User: How does this starting nanobody sit on its target, a bacterial DUF503 domain-containing protein?

Target: MVVGVVVWELHIPGCASLKDKRAVVKSLKDRLHARFNVSAAETAHQDLLQRAELSVAVVATDRRQAQSVLSSADGMVEGRARIIDSYTTFY

Starting nanobody: DVQLVESGGGLVQAGGSLRLSCAASGFTISDAAMYWGRQAPGKGREWVSFIIVKINLTAYASSVKGRFTISRDNAKNTLYLQMNNLKPEDTALYYCAKAAPLVDDKSNDSWGQGTQVTVSS

Co-folded model of the target and the binder:
Amino acid sequence: MVVGVVVWELHIPGCASLKDKRAVVKSLKDRLHARFNVSAAETAHQDLLQRAELSVAVVATDRRQAQSVLSSADGMVEGRARIIDSYTTFY
Amino acid sequence: DVQLVESGGGLVQAGGSLRLSCAASGFTISDAAMYWGRQAPGKGREWVSFIIVKINLTAYASSVKGRFTISRDNAKNTLYLQMNNLKPEDTALYYCAKAAPLVDDKSNDSWGQGTQVTVSS
């Protein structure tokens, strides 16, 4: 098995409160879980209004399958938040 | 030298709980990706649970999700596996490992010797 991990640094404009930001992050996590067999968590910037670090892990049969899932997840996140930076590692 | 020493295994009845420990030396677990695996008699190794320690990002095999919890204590350089609602099919040698990033689709993971978990009906 291969584990693929992506860490996204996100900009989430227009949040008036941390409650608003947390709702956006929760929606992203829920959609990731509904569409993909992944683990997802906000892993940094919990106290920043318009920033989030969102991290995803996928366990797959090989690196190609893991990459395919992570690429699809990237597209879904990009449609809802601005990706400032990303970092991908396979294990 | 990287060393991983598992403990906390034993004999337990179905429905019971055990907490496994993995004492690490030769590296700092907070800088590492770590996992628990298991091997039942006559079967291949399987991943049980994975963690990126620094960010506490965890993943679980579907067969253990909701029953097992991976955790760590960075001050003790120790990884844990809390196993609840144990079933006979969980019987295996449990080992912890330091995951290495893939190079040319190969990994050079470091493994412990394992601790036996036996679940009786």

Reply: It lies across the target's strands. Binder Ala33, Phe50, Ile52, Ala99, Pro101 and Leu102 surround target Tyr91, while CDR2 extends to target Ser39 and Thr43. Numbering runs sequentially along each chain, without an antibody scheme. All structures and binding effects here are computed predictions, not experimental findings.

User: With that design as the reference, what does Ile55Pro+Asp105Gly do?

Reply: Binder Ile55 touches target Thr43, and binder Asp105 forms a salt bridge with target Arg63. The pair is predicted to be harmful. Proline adds target Val5, Val7 and Ser55, but the bridge disappears and binder Ile52 leaves target Tyr91. Either mutation could be responsible.

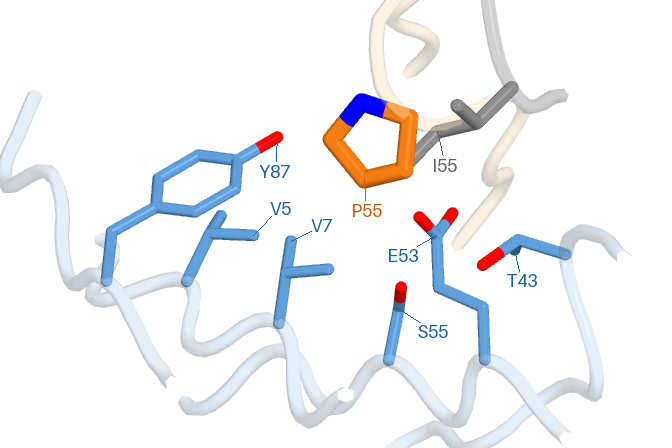
Ile55Pro, old side chain gray and new orange, with target residues including Val5, Val7, Thr43 and Ser55 in blue. Throughout, dashed lines are the polar contacts of just the one model drawn; the text counts only contacts that most of the models share.

User: And Phe50Leu?

Reply: The ring rests against target Val3 and Tyr91. Replacing it is predicted to be harmless but no improvement, so the reference stays. Leucine keeps only target Val3, and binder Pro101 loses target Thr89. A new contact between binder Tyr35 and target Met1 may compensate.

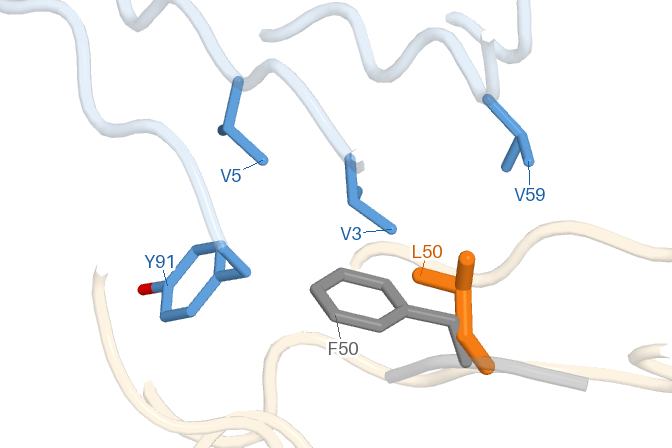
Phe50Leu beside target Val3, Val5, Val59 and Tyr91.

User: What about Ile55Leu+Leu57Asn?

Reply: Binder Ile55 meets target Thr43, and binder Leu57 covers target Ser55, Val56 and Ala57. This mutant is predicted to be harmful. The new leucine shifts to target Val7 and Ser55, and asparagine hydrogen-bonds to target Ser39 and Ser55. Those bonds may not repay the cost of stripping water from an amide.

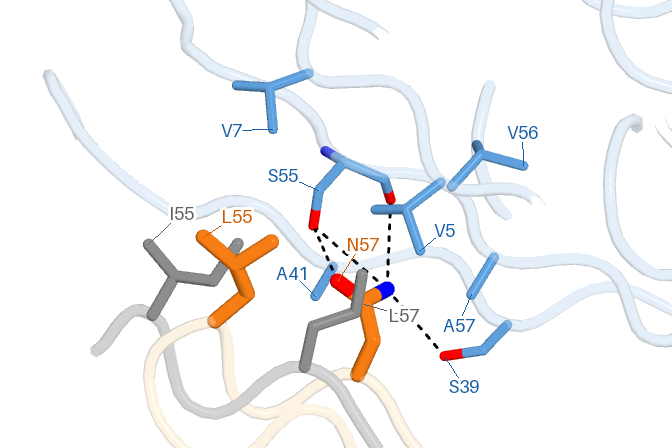
Ile55Leu+Leu57Asn with target Val7, Ser39, Ser55 and Ala57.

User: Ala33Met?

Reply: This CDR1 alanine touches only target Tyr91. The mutation is predicted to be helpful and enters the reference. Methionine reaches target Val3 as well, while binder Phe50 trades target Tyr91 for Ala57 and Val59. Although binder Ile52 also loses target Tyr91, the long, flexible side chain probably fills the hydrophobic space better.

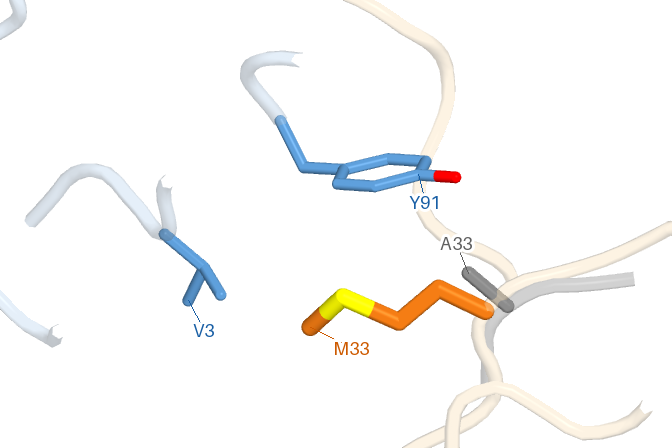
Ala33Met with target Val3 and Tyr91.

User: How does Met33Tyr fare?

Reply: Methionine spans target Val3 and Tyr91. Tyrosine is predicted to be very harmful. No reliable placement of the binder emerges, so there are no contacts to interpret, though the rigid ring may be too bulky.

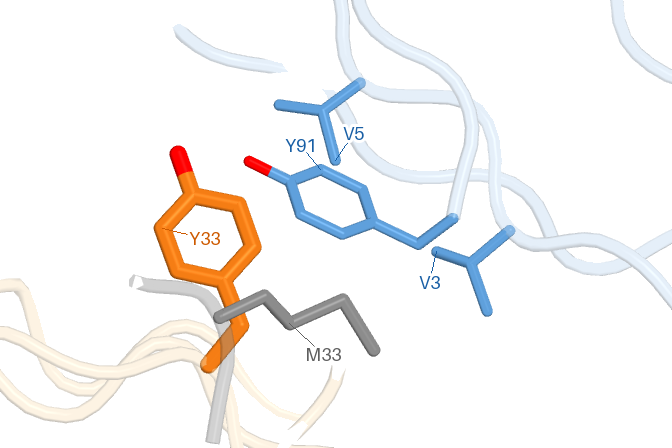
Met33Tyr near target Val3, Val5 and Tyr91.

User: Phe50Gly+Leu102Arg?

Reply: Binder Phe50 covers target Val3, Ala57 and Val59. Binder Leu102 touches target Val2, Phe90 and Tyr91, with a backbone-to-backbone hydrogen bond to that phenylalanine. The combination is predicted to be severely harmful. The binder's position becomes uncertain, plausibly because two hydrophobic anchors go at once.

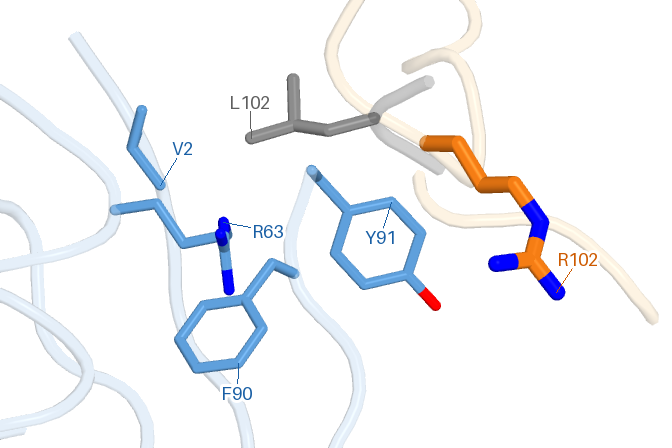
Leu102Arg, overlaid on the earlier design's pose, with target Val2, Arg63, Phe90 and Tyr91.

User: What happens with Asp105Gln?

Reply: Aspartate pairs with target Arg63. The swap is predicted to be harmless, leaving the reference as it is. Glutamine finds no lasting partner, suggesting that the salt bridge contributes little.

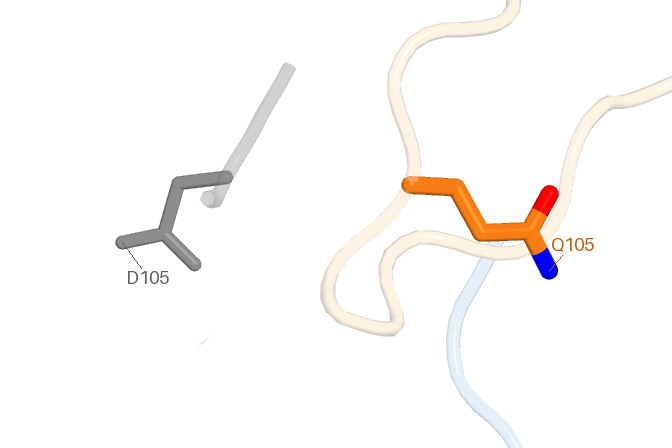
Asp105Gln, with the old binder overlaid on the new pose.

User: And Met33Ala+Asp105Gly?

Reply: Methionine contacts target Val3 and Tyr91, and aspartate target Arg63. Together the mutations are predicted to be harmful. The bridge goes, alanine misses target Val3, and binder Phe50 returns to its starting contacts. Since the bridge seems dispensable, lost packing is the likelier cause.

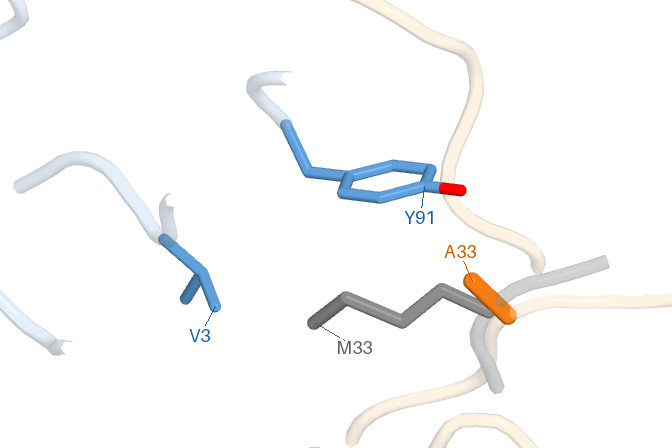
Met33Ala with target Val3 and Tyr91.

User: Ile52Leu+Ala100Leu?

Reply: Binder Ile52 sits against target Val5, while binder Ala100 grazes target Tyr91. This pair is predicted to be harmful. Both leucines keep the same contacts, which leaves the result unexplained.

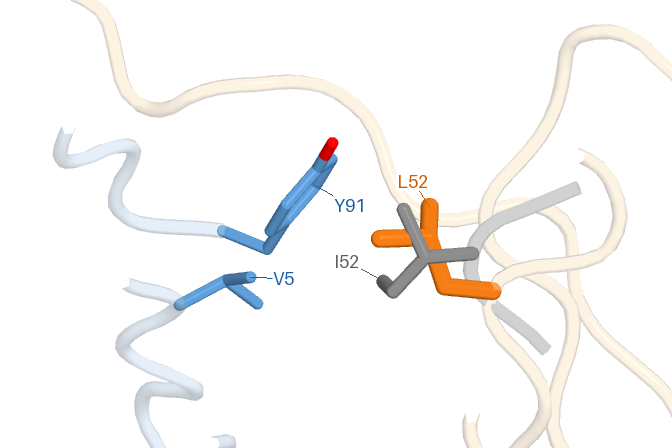
Ile52Leu beside target Val5 and Tyr91.

User: What about Asn56Gly+Ala100Ser?

Reply: Binder Asn56 has no stable target partner, and binder Ala100 only brushes target Tyr91. The mutant is predicted to be helpful and becomes the reference. Neither position gains contacts, though binder Leu57 now reaches target Ala40. Glycine might ease the CDR2 turn, but neither mutation is tested alone.

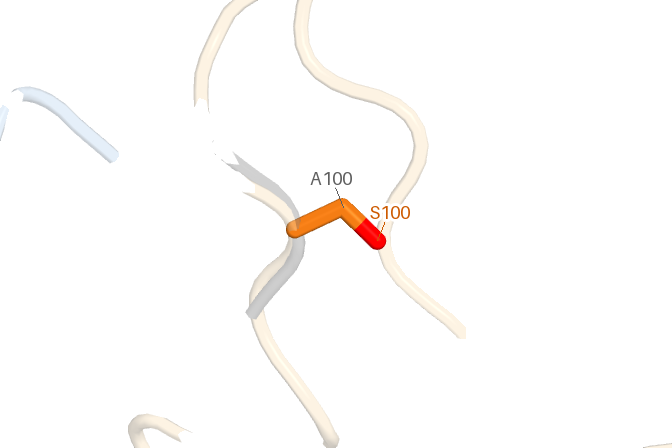
A close view of Ala100Ser on the binder.

User: Asp31Trp+Ala32Asp?

Reply: Neither CDR1 residue engages the target consistently. Changing them is predicted to be helpful, and both mutations join the reference. Tryptophan lies against target Val7, and its backbone hydrogen-bonds to target Tyr91, which the new aspartate skims. Binder Ile52 regains that tyrosine as binder Ala99 slips back from it, and the contact with target Ala40 goes. Wider hydrophobic coverage may explain the gain, but the credit belongs to the pair.

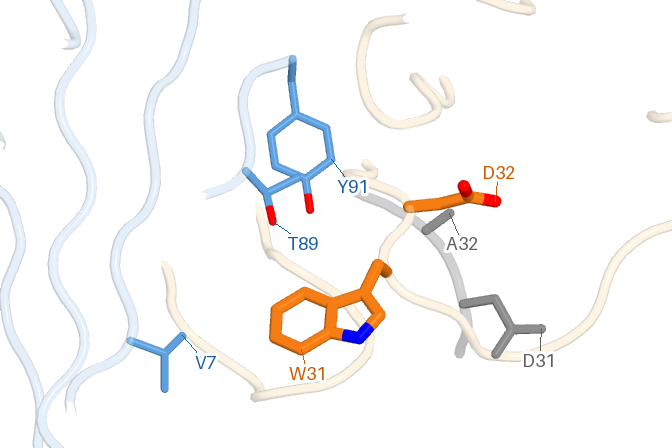
Asp31Trp+Ala32Asp with target Val7, Thr89 and Tyr91.

User: What does Met33Ile do?

Reply: Methionine still touches target Val3 and Tyr91. Isoleucine is predicted to be very harmful. It keeps both partners, but binder Ile52 loses target Tyr91, and binder Thr58 loses its backbone hydrogen bond to target Ser39. Branching close to the backbone may push the surrounding interface out of place.

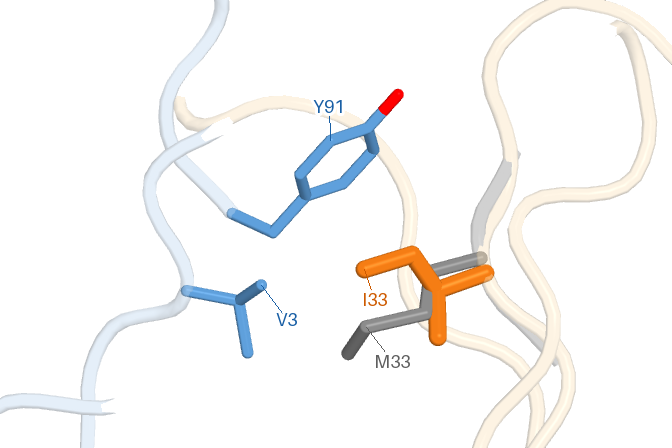
Met33Ile beside target Val3 and Tyr91.

User: Trp31Met+Asp32Arg?

Reply: Tryptophan engages target Val7 and Tyr91, while aspartate just reaches the latter. The replacement is predicted to be harmful. Neither new residue holds a target contact, which supports a role for this stretch of CDR1 without separating the two positions.

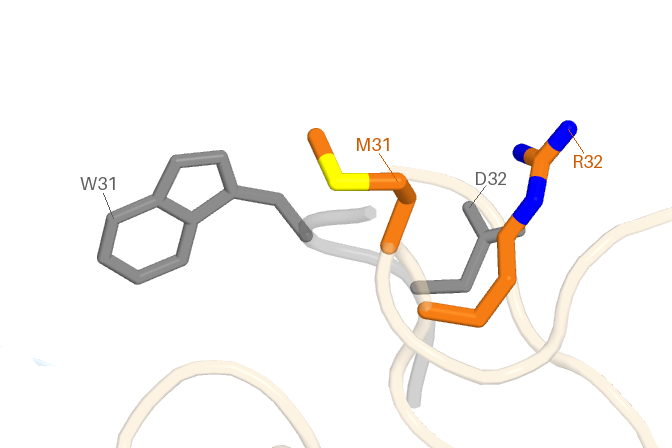
Trp31Met+Asp32Arg, with the old binder superimposed on the new pose.

User: And Ile52Asn?

Reply: Isoleucine nestles against target Val5 and Tyr91. This mutation is predicted to be strongly harmful. The binder adopts a different pose, with asparagine hydrogen-bonding to the backbone of target Gly79. A polar amide probably suits the original hydrophobic patch poorly.

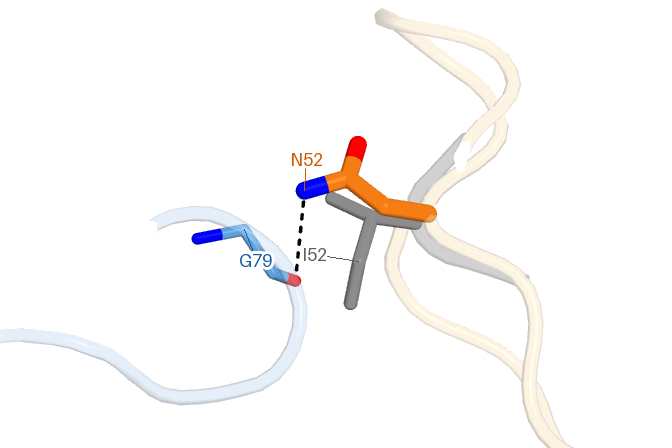
Ile52Asn with target Gly79, the old binder overlaid on the new pose.

User: What about Met33Ala alone?

Reply: The methionine links target Val3 and Tyr91. In this reference, shortening it is predicted to be very harmful. Alanine retains only the tyrosine, binder Phe50 loses target Ala57, and binder Trp31 loses both its packing and its hydrogen bond. Methionine therefore seems to support its neighbours' contacts too.

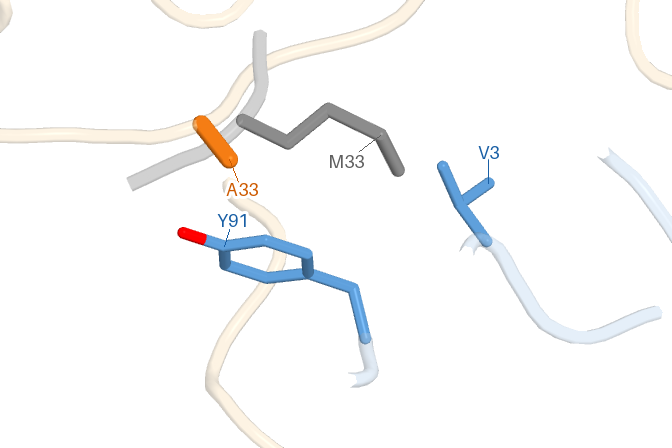
Met33Ala near target Val3 and Tyr91.

User: Met33Tyr+Ala99Val?

Reply: Binder Met33 contacts target Val3 and Tyr91, and binder Ala99 lightly touches the latter. The mutant is predicted to be severely harmful. Tyrosine keeps both partners and valine presses against target Tyr91, but binder Thr58 loses its bond to target Ser39. Crowding is plausible, consistent with Met33Tyr alone.

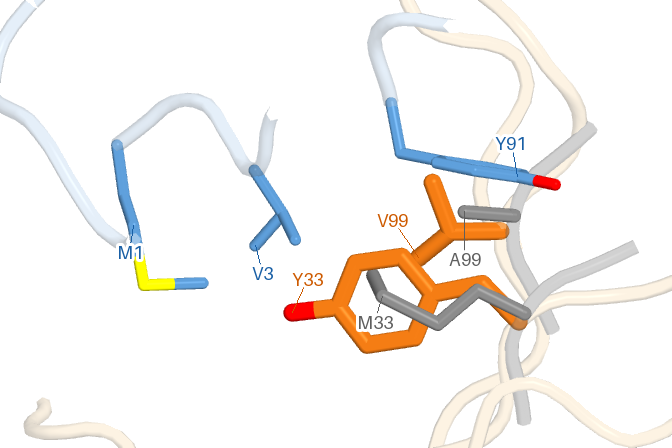
Met33Tyr+Ala99Val with target Met1, Val3 and Tyr91.

User: How does Ile55Phe+Ala99Leu fare?

Reply: Isoleucine meets target Thr43, and alanine grazes target Tyr91. Enlarging both is predicted to be very harmful. Phenylalanine moves to target Val5, Val7 and Tyr87, while leucine only skims target Met1 and Tyr91. Binder Trp31 loses target Val7, and the bond to target Ser39 breaks. The new ring may compete with tryptophan for space.

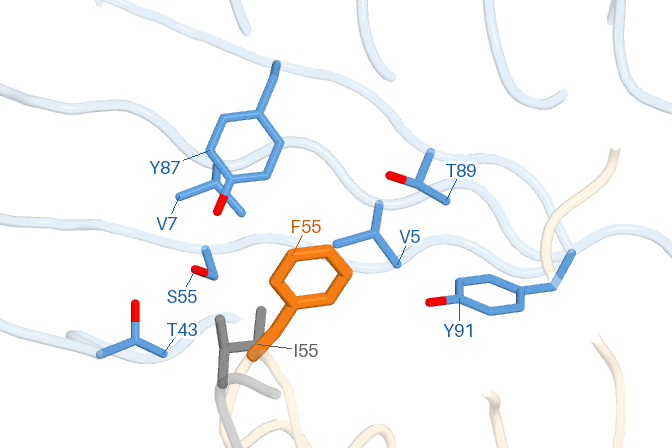
Ile55Phe with target Val5, Val7, Thr43 and Tyr87.

User: Ala59Tyr+Ser100Phe?

Reply: Binder Ala59 brushes target Ser39, and binder Ser100 target Tyr91. These mutations are predicted to be strongly harmful. Tyrosine hydrogen-bonds to target Asn37 and touches target Val38, Ser39 and Val59, while phenylalanine gains nothing. Binder Trp31 loses both partners and binder Ile52 loses target Tyr91, which apparently outweighs the additions.

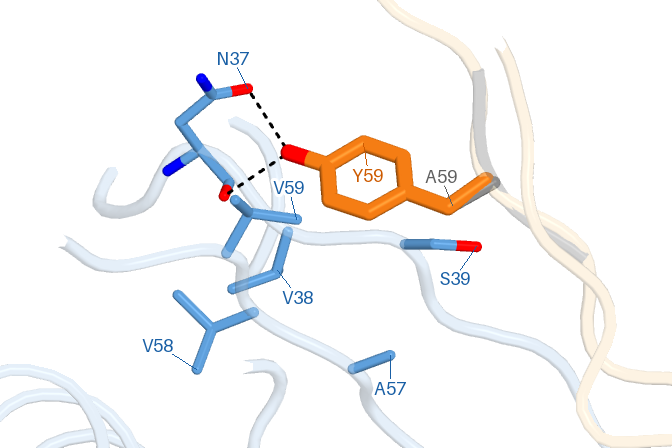
Ala59Tyr with target Asn37, Val38, Ser39 and Val59.

User: Which design comes out best overall?

Reply: The reference carrying Asp31Trp+Ala32Asp+Ala33Met+Asn56Gly+Ala100Ser. It is predicted to bind far better than the start, and its interface is modelled with confidence.

Final nanobody: DVQLVESGGGLVQAGGSLRLSCAASGFTISWDMMYWGRQAPGKGREWVSFIIVKIGLTAYASSVKGRFTISRDNAKNTLYLQMNNLKPEDTALYYCAKASPLVDDKSNDSWGQGTQVTVSS

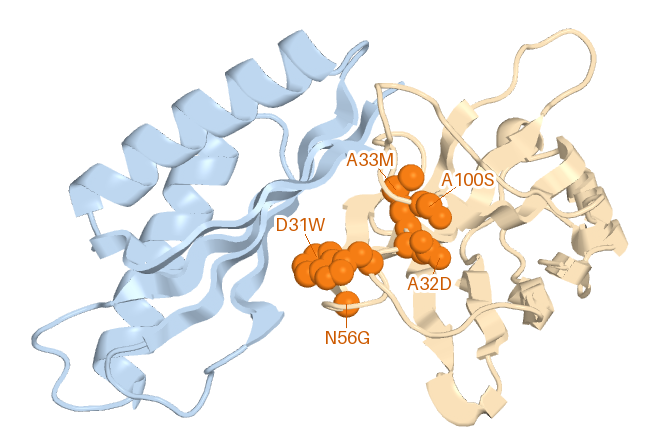
The final complex, target pale blue and binder pale orange, with side chains that differ from the start as orange spheres.

User: What does this target want from a binder?

Reply: The predictions favor closely fitted hydrophobic side chains over target Val3, Val5, Val7 and Tyr91. On the binder, that means flexible Met33 rather than alanine, isoleucine or tyrosine, nonpolar Ile52, and aromatic Trp31 together with Asp32. Binder Gly56 and Ser100 are favored as a pair despite little direct contact.

Binder Trp47, Phe50, Ile55, Leu57, Pro101 and Leu102 complete the nonpolar surface, and the backbones of binder Thr58 and Leu102 bond to target Ser39 and Phe90, respectively. Leucine appears tolerable at binder position 50 in the starting design, and the salt bridge to target Arg63 seems optional.

The predictions disfavor polar replacements within that surface, and every mutant with a bulkier hydrophobic residue at binder position 59, 99 or 100 fares worse, though always alongside another mutation. Added contacts seem a poor trade when they dislodge binder Trp31 or break the bond to target Ser39.